# Antibody substitutions against a DUF6504 domain-containing protein

The target is a DUF6504 domain-containing protein from Bacillota bacterium.

Target sequence: MTHRVNAPIRVICRGKQPVAFSWGGRLYTIVQVIDSWKEMGEWWEKAPEITVYQVMTDDQGLYELHYQAVGRWILYKIYD

Starting antibody Fv, numbered sequentially along each chain: VH: EVQLLESGGGVVQPGGSLRLSCAASGFTFSRYRMNWVRQAPGRGLEWVSAIFGGGSTTYYADSVKGRFTISRDNSKNTLYLQMNSLRAEDTAVYYCAKNAFLRVRKILWPIIAYWGQGTLVTVSS VL: DIVMTQSPLSLPVTPGEPASISCRSSQSLVTSDGINLLDWYLQKPGQSPQLLIYLASYRFSGVPDRFSGSGSGTDFTLKISRVEAEDVGVYYCMQGLSDSDTFGQGTRLEIK

The two are predicted to dock like this:
Amino acid sequence: MTHRVNAPIRVICRGKQPVAFSWGGRLYTIVQVIDSWKEMGEWWEKAPEITVYQVMTDDQGLYELHYQAVGRWILYKIYD
Amino acid sequence: EVQLLESGGGVVQPGGSLRLSCAASGFTFSRYRMNWVRQAPGRGLEWVSAIFGGGSTTYYADSVKGRFTISRDNSKNTLYLQMNSLRAEDTAVYYCAKNAFLRVRKILWPIIAYWGQGTLVTVSS
Amino acid sequence: DIVMTQSPLSLPVTPGEPASISCRSSQSLVTSDGINLLDWYLQKPGQSPQLLIYLASYRFSGVPDRFSGSGSGTDFTLKISRVEAEDVGVYYCMQGLSDSDTFGQGTRLEIK
């Protein structure tokens, strides 16, 4: 089951690889980037390309993070 | 034990193509970002390309964009570098390199830590 | 592009003496949590590079404690307290801040 959040977050990276994110006043430590891919927005809406990261945290949580241009990160959904 | 073994190097004419392979073992290959790094004879190290564990997200040095393609086959534990439109300045030893996750201040940092032996590519007429 | 500049480029050392290698980046390498994205590698003659120091000051597994790293922001130093013959090779710093890792030009350490 997934829970859509769609909330802005702060992400700590090494290069393009996320290593932690902050949400709700808590730091989530990423232990694995399970998968990563790029999605193109709808061309008729001029939506920008995003980079998607499916990550596991040290408490075994599963999250989908979206990197939008210009340093914007979204916690898109939680997998539970 | 992490093992990385490059192959596919050789002598090729300018404008030619080669495909390098890196056979990986000793770790869950699909979990890790992989890199190609090269070293021209008598010169320093130059990062070339990287690919994330799922294989869809890739990065390239400006010097190789449009000519080189990094890929991986996670079912075969193999990293590839397709090199097209080769030039004399591409002459180098090509290393396959793997990140390790190293803990500092509760964060696991991906650090390039393991290197193969390299394979020599020579571009000459 | 982040430019990594090492000095000296050549470092002859008498065995048993200390050595110091500097690395300067064109941009600050510190993250918001105070971690410096700077690593040090050694390439011994005829060998592949090996990781020595990660994140400015942390020794990789198996690296002798005579190797130490320090610095923050744009200026970093690798020190060898007592150089041994096996330390001969080329030392590289590398920044991990950008999406294309960049190495310094290298410092060749030699026994004189």
């Amino acid at each position: 089951m997934t829970h859509r959040v769609n909330a802005p977050i702060r992400v700590i990276c090494r290069g393009k690889q996320p290593v932690a994110f902050s949400w709700g006043g808590r730091l989530y430590t990423i232990v694995q980037v399970i998968d990563s891919w790029k999605e193109m927005g709808e061309w008729w809406e001029k939506a920008p390309e995003i980079t998607v990261y499916q990550v596991m945290t040290d408490d075994q949580g599963l999250y989908e993070l979206h990197y939008q241009a210009v340093g914007r990160w979204i916690l898109y959904k939680i997998y539970d | 034990e992490v093992q990385l073994l490059e192959s596919g190097g050789g002598v090729v004419q300018p404008g030619g193509s080669l495909r390098l392979s890196c056979a990986a073992s000793g770790f869950t290959f699909s979990r890790y970002r992989m890199n190609w790094v090269r070293q021209a004879p008598g010169r320093g190290l130059e990062w070339v390309s990287a690919i994330f564990g799922g294989g869809s997200t890739t990065y390239y040095a400006d010097s190789v964009k449009g000519r080189f393609t990094i890929s991986r086959d996670n079912s075969k534990n193999t990293l590839y570098l397709q090199m097209n439109s080769l030039r004399a300045e591409d002459t180098a030893v090509y290393y396959c390199a793997k990140n390790a996750f190293l803990r500092v201040r509760k964060i696991l940092w991906p650090i390039i830590a393991y290197w193969g032996q390299g394979t020599l590519v020579t571009v000459s007429s | 592009d982040i430019v990594m500049t090492q000095s000296p480029l050549s470092l002859p050392v008498t065995p048993g003496e200390p050595a110091s290698i500097s690395c300067r980046s064109s941009q600050s390498l510190v993250t918001s949590d105070g971690i410096n994205l700077l690593d040090w590698y050694l390439q011994k003659p005829g060998q592949s590079p090996q990781l020595l120091i990660y994140l400015a000051s942390y020794r990789f597994s198996g690296v002798p404690d005579r190797f130490s790293g320090s610095g923050s922001g744009t200026d970093f130093t690798l020190k060898i307290s007592r150089v041994e013959a096996e330390d001969v090779g080329v030392y590289y710093c590398m920044q991990g801040l950008s999406d294309s890792d960049t190495f310094g030009q290298g410092t060749r350490l030699e026994i004189k």

The structures and outcomes described here are predictions from a structural model, and none has been verified by measurement.

1. The binder with heavy-chain G53A is predicted to outbind the starting design. The glycine in CDR-H2 makes no persistent contact with the target, whereas the alanine just reaches target V33. A methyl beside a valine adds a little nonpolar contact, and alanine may also steady the loop, though either explanation is an inference. This mutant becomes the running best.

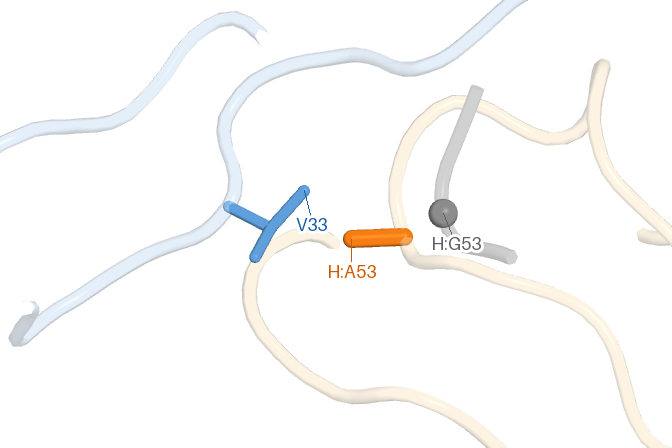
Heavy-chain G53A beside target V33, with the old side chain in gray, the new one in orange and target residues in blue. In every panel, a dashed line is a polar contact in that particular model; the description keeps to bonds found in a majority of the models.

2. Note on heavy-chain I111E: it sharply weakens predicted affinity. The isoleucine in CDR-H3 lies against target R14, and with glutamate the antibody has no reliable placement on the target. An acid beside an arginine looks attractive, but R14 already pairs with light-chain D39 in the starting design. I suspect this position needs to give the arginine nonpolar cover. I111 stays.

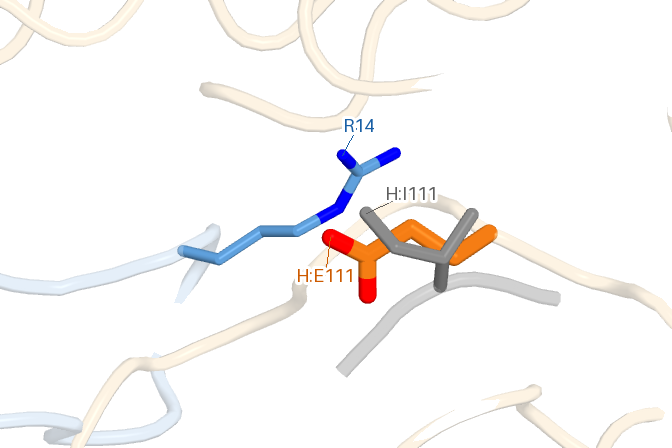
Heavy-chain I111E near target R14, with the mutant laid onto the earlier design's pose.

3. Going by the predictions, heavy-chain I107L appears to be neutral. In CDR-H3, isoleucine rests on target I12, V19 and A20; leucine keeps I12 and A20 but trades V19 for T29. This largely nonpolar patch seems to accept either branching pattern. The running best keeps isoleucine.

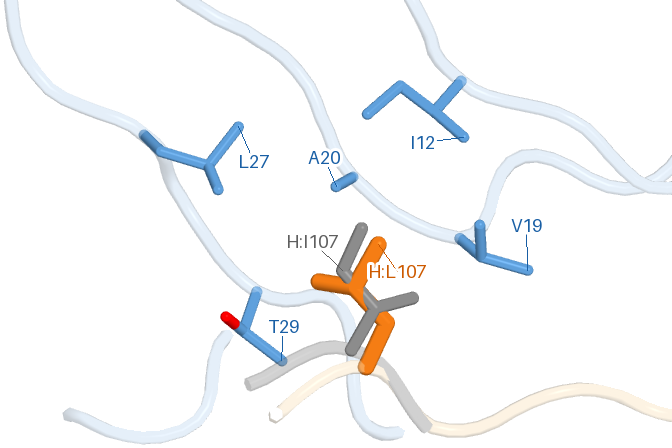
Heavy-chain I107L with target I12, V19, A20, L27 and T29.

4. For heavy-chain F52S, the computed result is a large loss of binding relative to the running best. The CDR-H2 phenylalanine spans target Q17, V33, S36 and Y53, and serine holds on to none of them. Nearby, heavy-chain T57 loses its packing against target S36 and its hydrogen bond to the backbone of target W37. Heavy-chain S56 picks up a hydrogen bond to target D35, apparently poor compensation for a ring that both covers the surface and supports the loop. F52 stays.

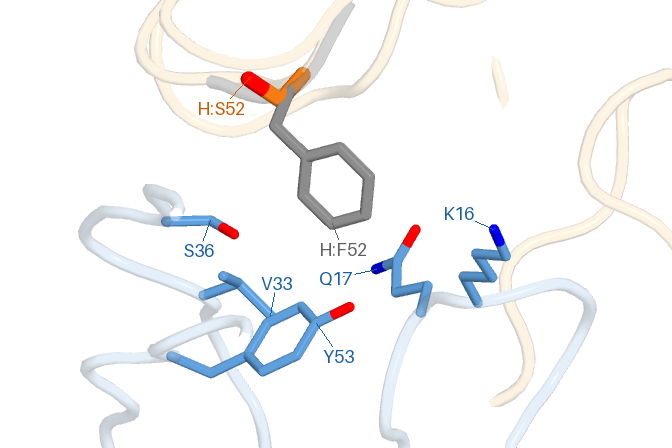
Heavy-chain F52S with target K16, Q17, V33, S36 and Y53.

5. My read on heavy-chain F52D is a probable loss in predicted affinity. Aspartate hydrogen-bonds to target S36, but the ring's broad contact is gone, and heavy-chain T57 gives up the same interactions as it does in the serine mutant. A small polar group seems unable to replace a large nonpolar face here, even when it finds a partner. The running best is unchanged.

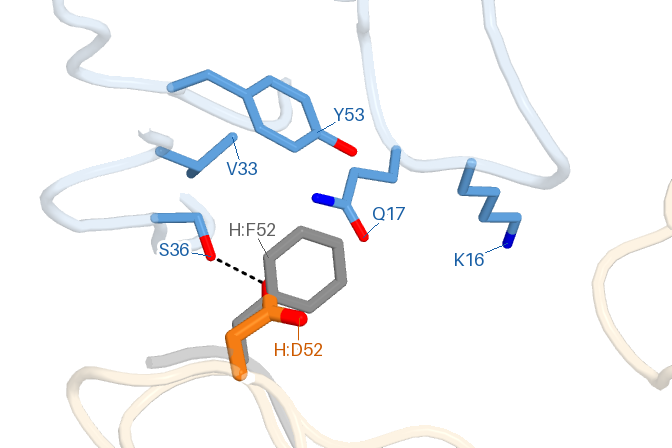
Heavy-chain F52D with target K16, Q17, V33, S36 and Y53.

6. The binder with heavy-chain S56N + light-chain D99N is expected to underperform the running best. In CDR-H2, a serine that grazes target S36 becomes an asparagine hydrogen-bonded to target D35. In CDR-L3, the new asparagine lies against target K16 much as the aspartate does. Removing a negative charge beside a lysine could be costly, but the contacts show no obvious defect, and this mutant cannot separate the two substitutions. Neither is kept.

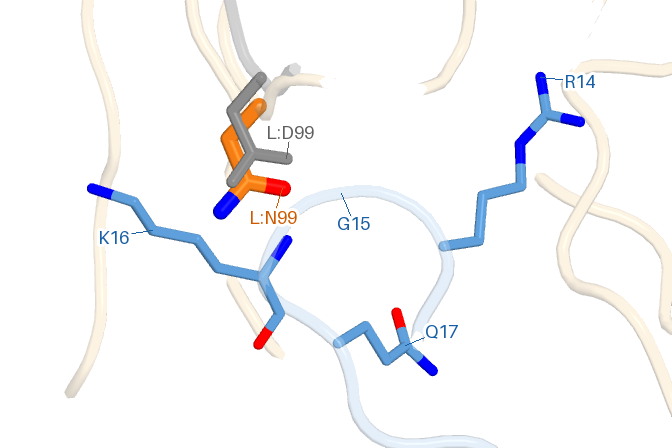
Light-chain D99N with target R14, G15, K16 and Q17.

7. As for heavy-chain S56R, it improves predicted affinity. Where serine only brushes target S36, arginine forms a salt bridge with target D35 and lies against target W37. Arginine suits such a site, since its charged tip can pair with a carboxylate while its long side chain rests on an aromatic ring. That combination, which the asparagine does not supply, probably explains the gain. R56 joins A53 in the heavy chain of the running best.

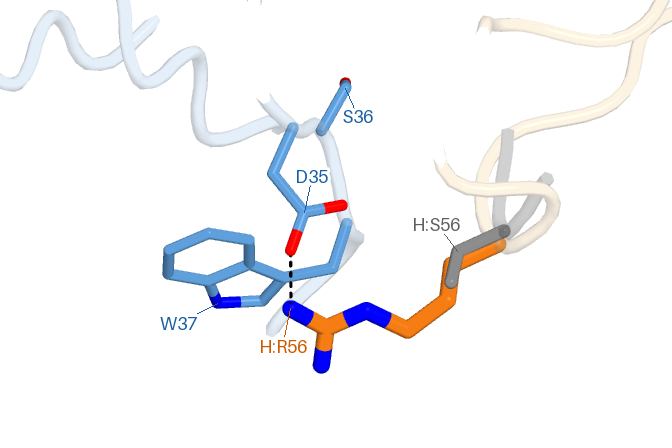
Heavy-chain S56R with target D35, S36 and W37.

8. In the model, heavy-chain F52I + light-chain S32T appears to compromise binding severely. Isoleucine contacts target D35 and S36 but loses the ring's reach to Q17, V33 and Y53. In CDR-L1, threonine hydrogen-bonds to target R10, where serine only skims R10 and I12. Light-chain D33 also gains a salt bridge to R10, and heavy-chain I107 gains contact with target I12. Given the earlier replacements of F52, I suspect the missing ring, although neither substitution is isolated here. Both are dropped.

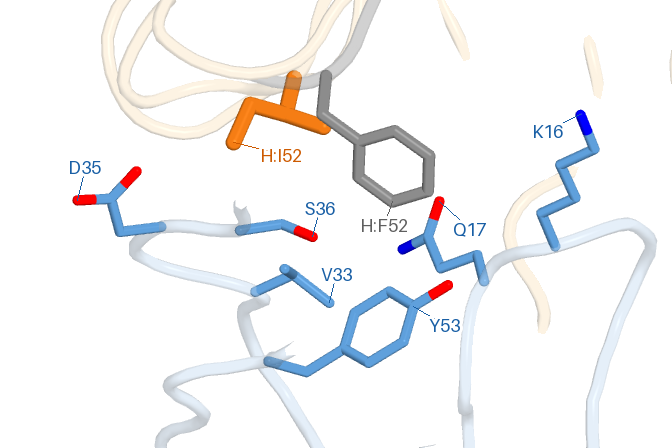
Heavy-chain F52I with target K16, Q17, V33, D35, S36 and Y53.

9. With heavy-chain P110V, predicted binding falls far below that of the running best. This CDR-H3 proline nestles against target R14, Q17 and V19, and its backbone hydrogen-bonds to R14. The valine mutant yields no dependable bound structure. Valine is similar in size and also nonpolar, so what matters is probably the proline ring and the way it fixes the backbone. P110 stays.

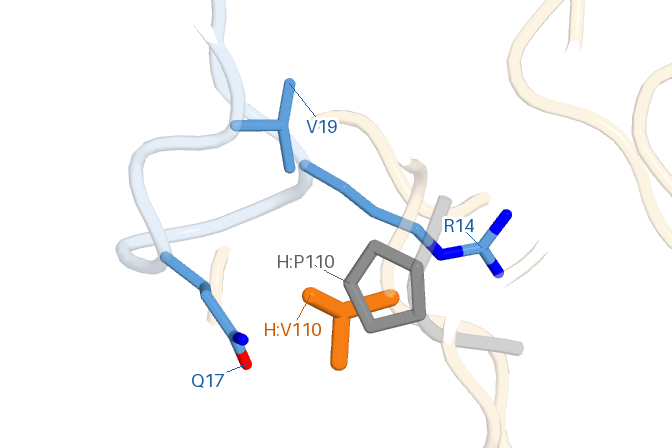
Heavy-chain P110V near target R14, Q17 and V19, with the mutant laid onto the earlier design's pose.

10. I read heavy-chain K106T + light-chain D39W as a likely large loss in modelled affinity. Beforehand, the CDR-H3 lysine hydrogen-bonds to target T29 through its backbone, and the CDR-L1 aspartate forms a salt bridge with target R14. Afterward, the complex cannot be placed with confidence. Threonine could in principle keep a backbone bond, while tryptophan removes a charge partner and adds considerable bulk. That makes D39W the likelier cause, but the pair cannot prove it. Neither is carried forward.

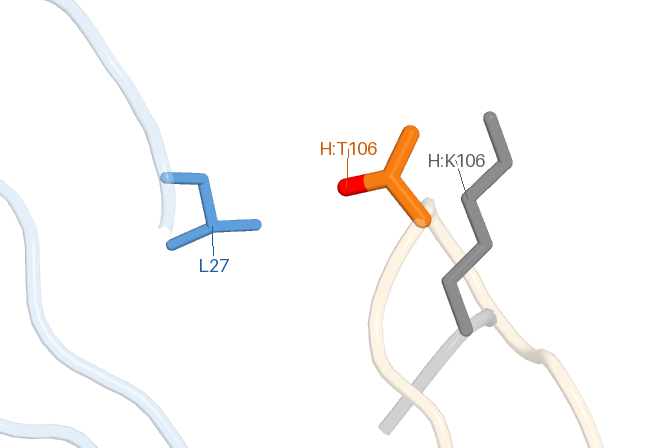
Heavy-chain K106T with target L27.

11. The binder with heavy-chain G54N is predicted to bind less well than the running best. The CDR-H2 glycine sits lightly against target I34 and D35, and asparagine adds a hydrogen bond to D35. Heavy-chain I107 also gains contact with target I12. However, heavy-chain F52 loses target S36 and Y53, and heavy-chain R56 comes off target W37. Making room for the side chain seems to shift the loop, costing more than the new bond returns. G54 stays.

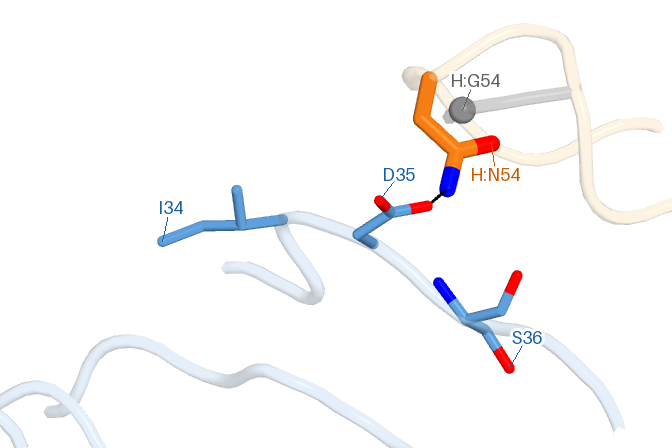
Heavy-chain G54N with target I34, D35 and S36.

12. A note on heavy-chain R33I + F101G: together they raise predicted affinity. The arginine in CDR-H1 and the phenylalanine in CDR-H3 each make only glancing contact with target Q17. Isoleucine now sits properly against Q17, while glycine makes no lasting contact. Elsewhere, heavy-chain R103 gains a salt bridge with target D58, and light-chain D99 exchanges its salt bridge to target K16 for a backbone hydrogen bond. Trimming two bulky residues may let the loops settle more closely, but the credit belongs to the pair. Both enter the running best.

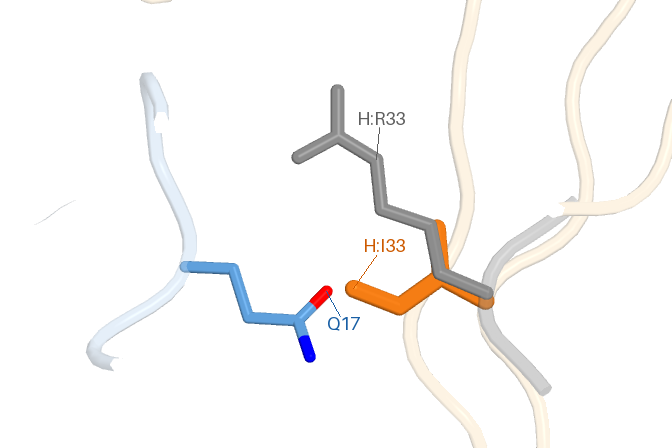
Heavy-chain R33I with target Q17.

13. Judging from the model, light-chain D33E has no appreciable effect on binding. The CDR-L1 aspartate forms a salt bridge with target R10 and touches target I12. The longer glutamate keeps I12 but loses the bridge, while heavy-chain A50 gains contact with target K16. Either the bridge contributes little or the new contact offsets it. The aspartate is retained.

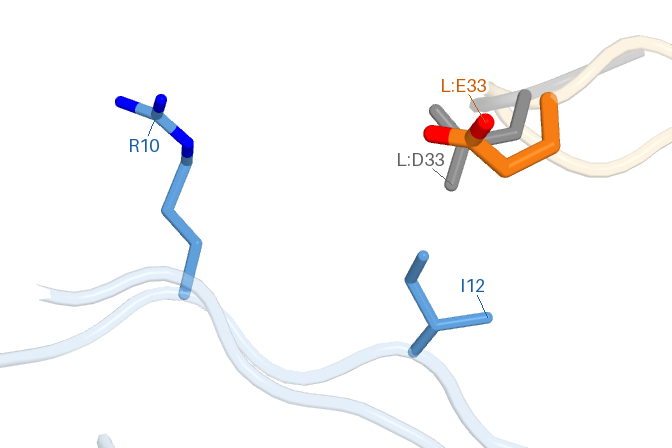
Light-chain D33E with target R10 and I12.

14. For light-chain G96S, the prediction is a loss of binding relative to the running best. The CDR-L3 glycine makes a backbone-to-backbone hydrogen bond with target G15. Serine preserves it and adds both packing and a hydrogen bond to target R14, so the contacts do not explain the loss. Perhaps the loop needs glycine's backbone freedom, or the surroundings of R14 are already full. G96 stays.

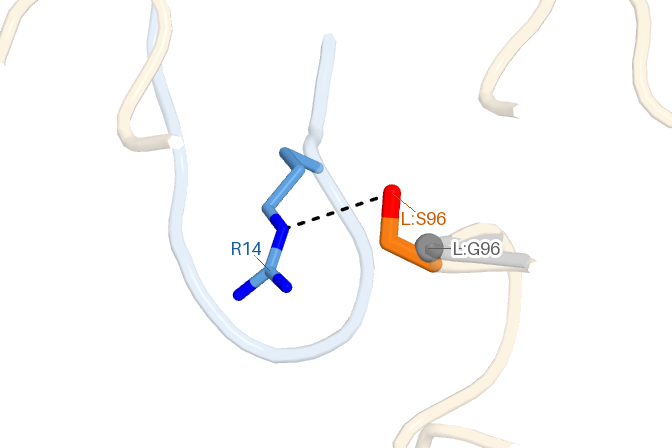
Light-chain G96S with target R14.

15. My reading of heavy-chain R31Y is that it probably makes no real difference to predicted affinity. Arginine and tyrosine both lie against target Q32 from CDR-H1, and the mutant also brings heavy-chain A50 against target K16. The position seems to need neither a positive charge nor a ring in particular. The running best keeps R31.

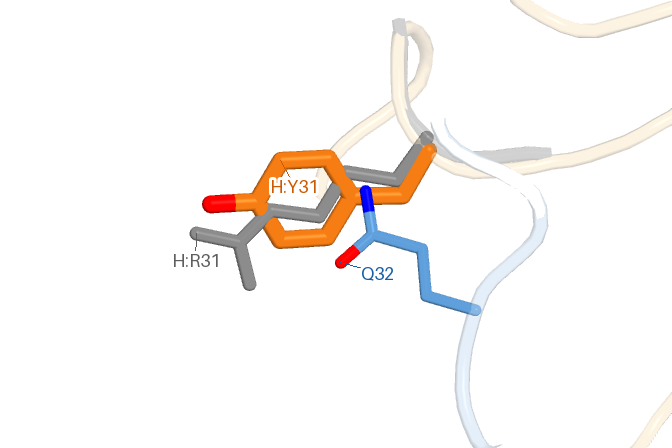
Heavy-chain R31Y with target Q32.

16. The binder with light-chain S32A is expected to match the running best. The CDR-L1 serine now hydrogen-bonds to target R10, whereas alanine, lacking the hydroxyl, only brushes it. As with light-chain D33E, a polar link to R10 goes at no evident cost, perhaps because water can satisfy that arginine equally well. The serine remains.

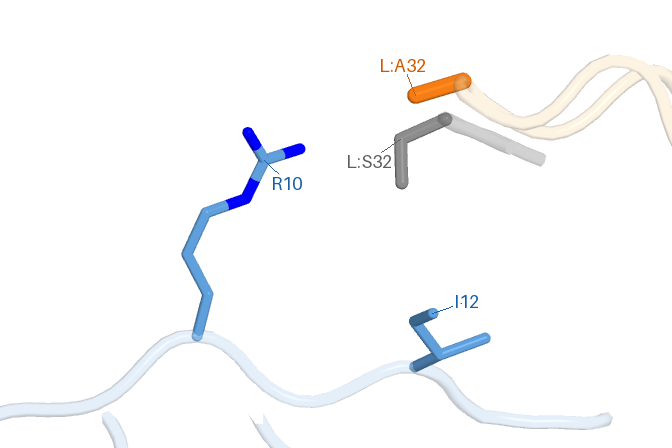
Light-chain S32A with target R10 and I12.

17. Regarding light-chain D99N on its own: it leaves predicted affinity about where it is. Asparagine reproduces the aspartate's packing against target K16 and the backbone-mediated hydrogen bonds with it, and heavy-chain A50 again gains contact with K16. The charge therefore looks dispensable here. This points toward heavy-chain S56N as the trouble in mutant 6, though only tentatively, because the antibody and its contacts with K16 have changed since then. D99 is retained.

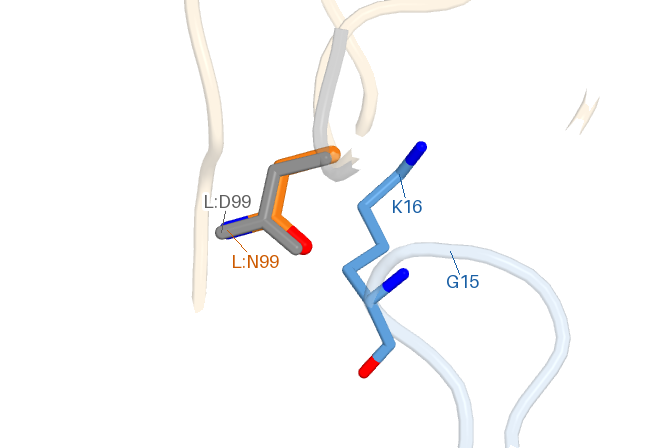
Light-chain D99N with target G15 and K16.

The best design overall is mutant 12, which carries heavy-chain R33I + G53A + S56R + F101G and the original light chain. It is predicted to bind far better than the starting design, and its interface is modelled with confidence.

Final sequence: VH: EVQLLESGGGVVQPGGSLRLSCAASGFTFSRYIMNWVRQAPGRGLEWVSAIFAGGRTTYYADSVKGRFTISRDNSKNTLYLQMNSLRAEDTAVYYCAKNAGLRVRKILWPIIAYWGQGTLVTVSS VL: DIVMTQSPLSLPVTPGEPASISCRSSQSLVTSDGINLLDWYLQKPGQSPQLLIYLASYRFSGVPDRFSGSGSGTDFTLKISRVEAEDVGVYYCMQGLSDSDTFGQGTRLEIK

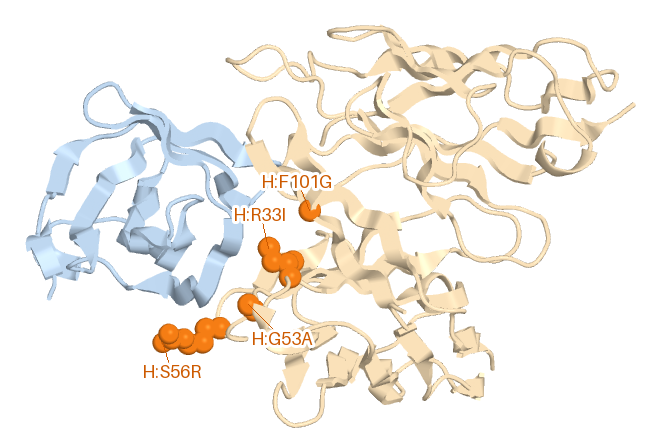
The final complex, with the target in pale blue, the binder in pale orange and the side chains that differ from the start as orange spheres.

The predictions favor a binder that surrounds target R14 and covers the neighboring I12, V19 and A20 with nonpolar side chains. Heavy-chain P110 and I111 look essential to that arrangement, while heavy-chain position 107 takes isoleucine or leucine. Heavy-chain L108 and W109 also sit in the interface but are untested. Light-chain D39 supplies the charge partner for R14 and is best kept, although it is only ever replaced as part of a pair.

Along target V33 to W37, the predictions favor a heavy-chain CDR-H2 with phenylalanine at 52, alanine at 53, glycine at 54 and arginine at 56, where it reaches both D35 and W37. Near target Q17, they favor heavy-chain I33 and G101 taken together. Heavy-chain position 31 and light-chain positions 32, 33 and 99 each tolerate the substitution tried singly.

The changes to avoid, on these predictions, are removing the ring of heavy-chain F52, replacing heavy-chain P110, putting an acid at heavy-chain 111, and adding polar side chains at heavy-chain G54 or light-chain G96. An extra hydrogen bond repeatedly fails to bring a predicted gain, so this target seems to reward close packing and an undisturbed loop shape ahead of additional polar contacts.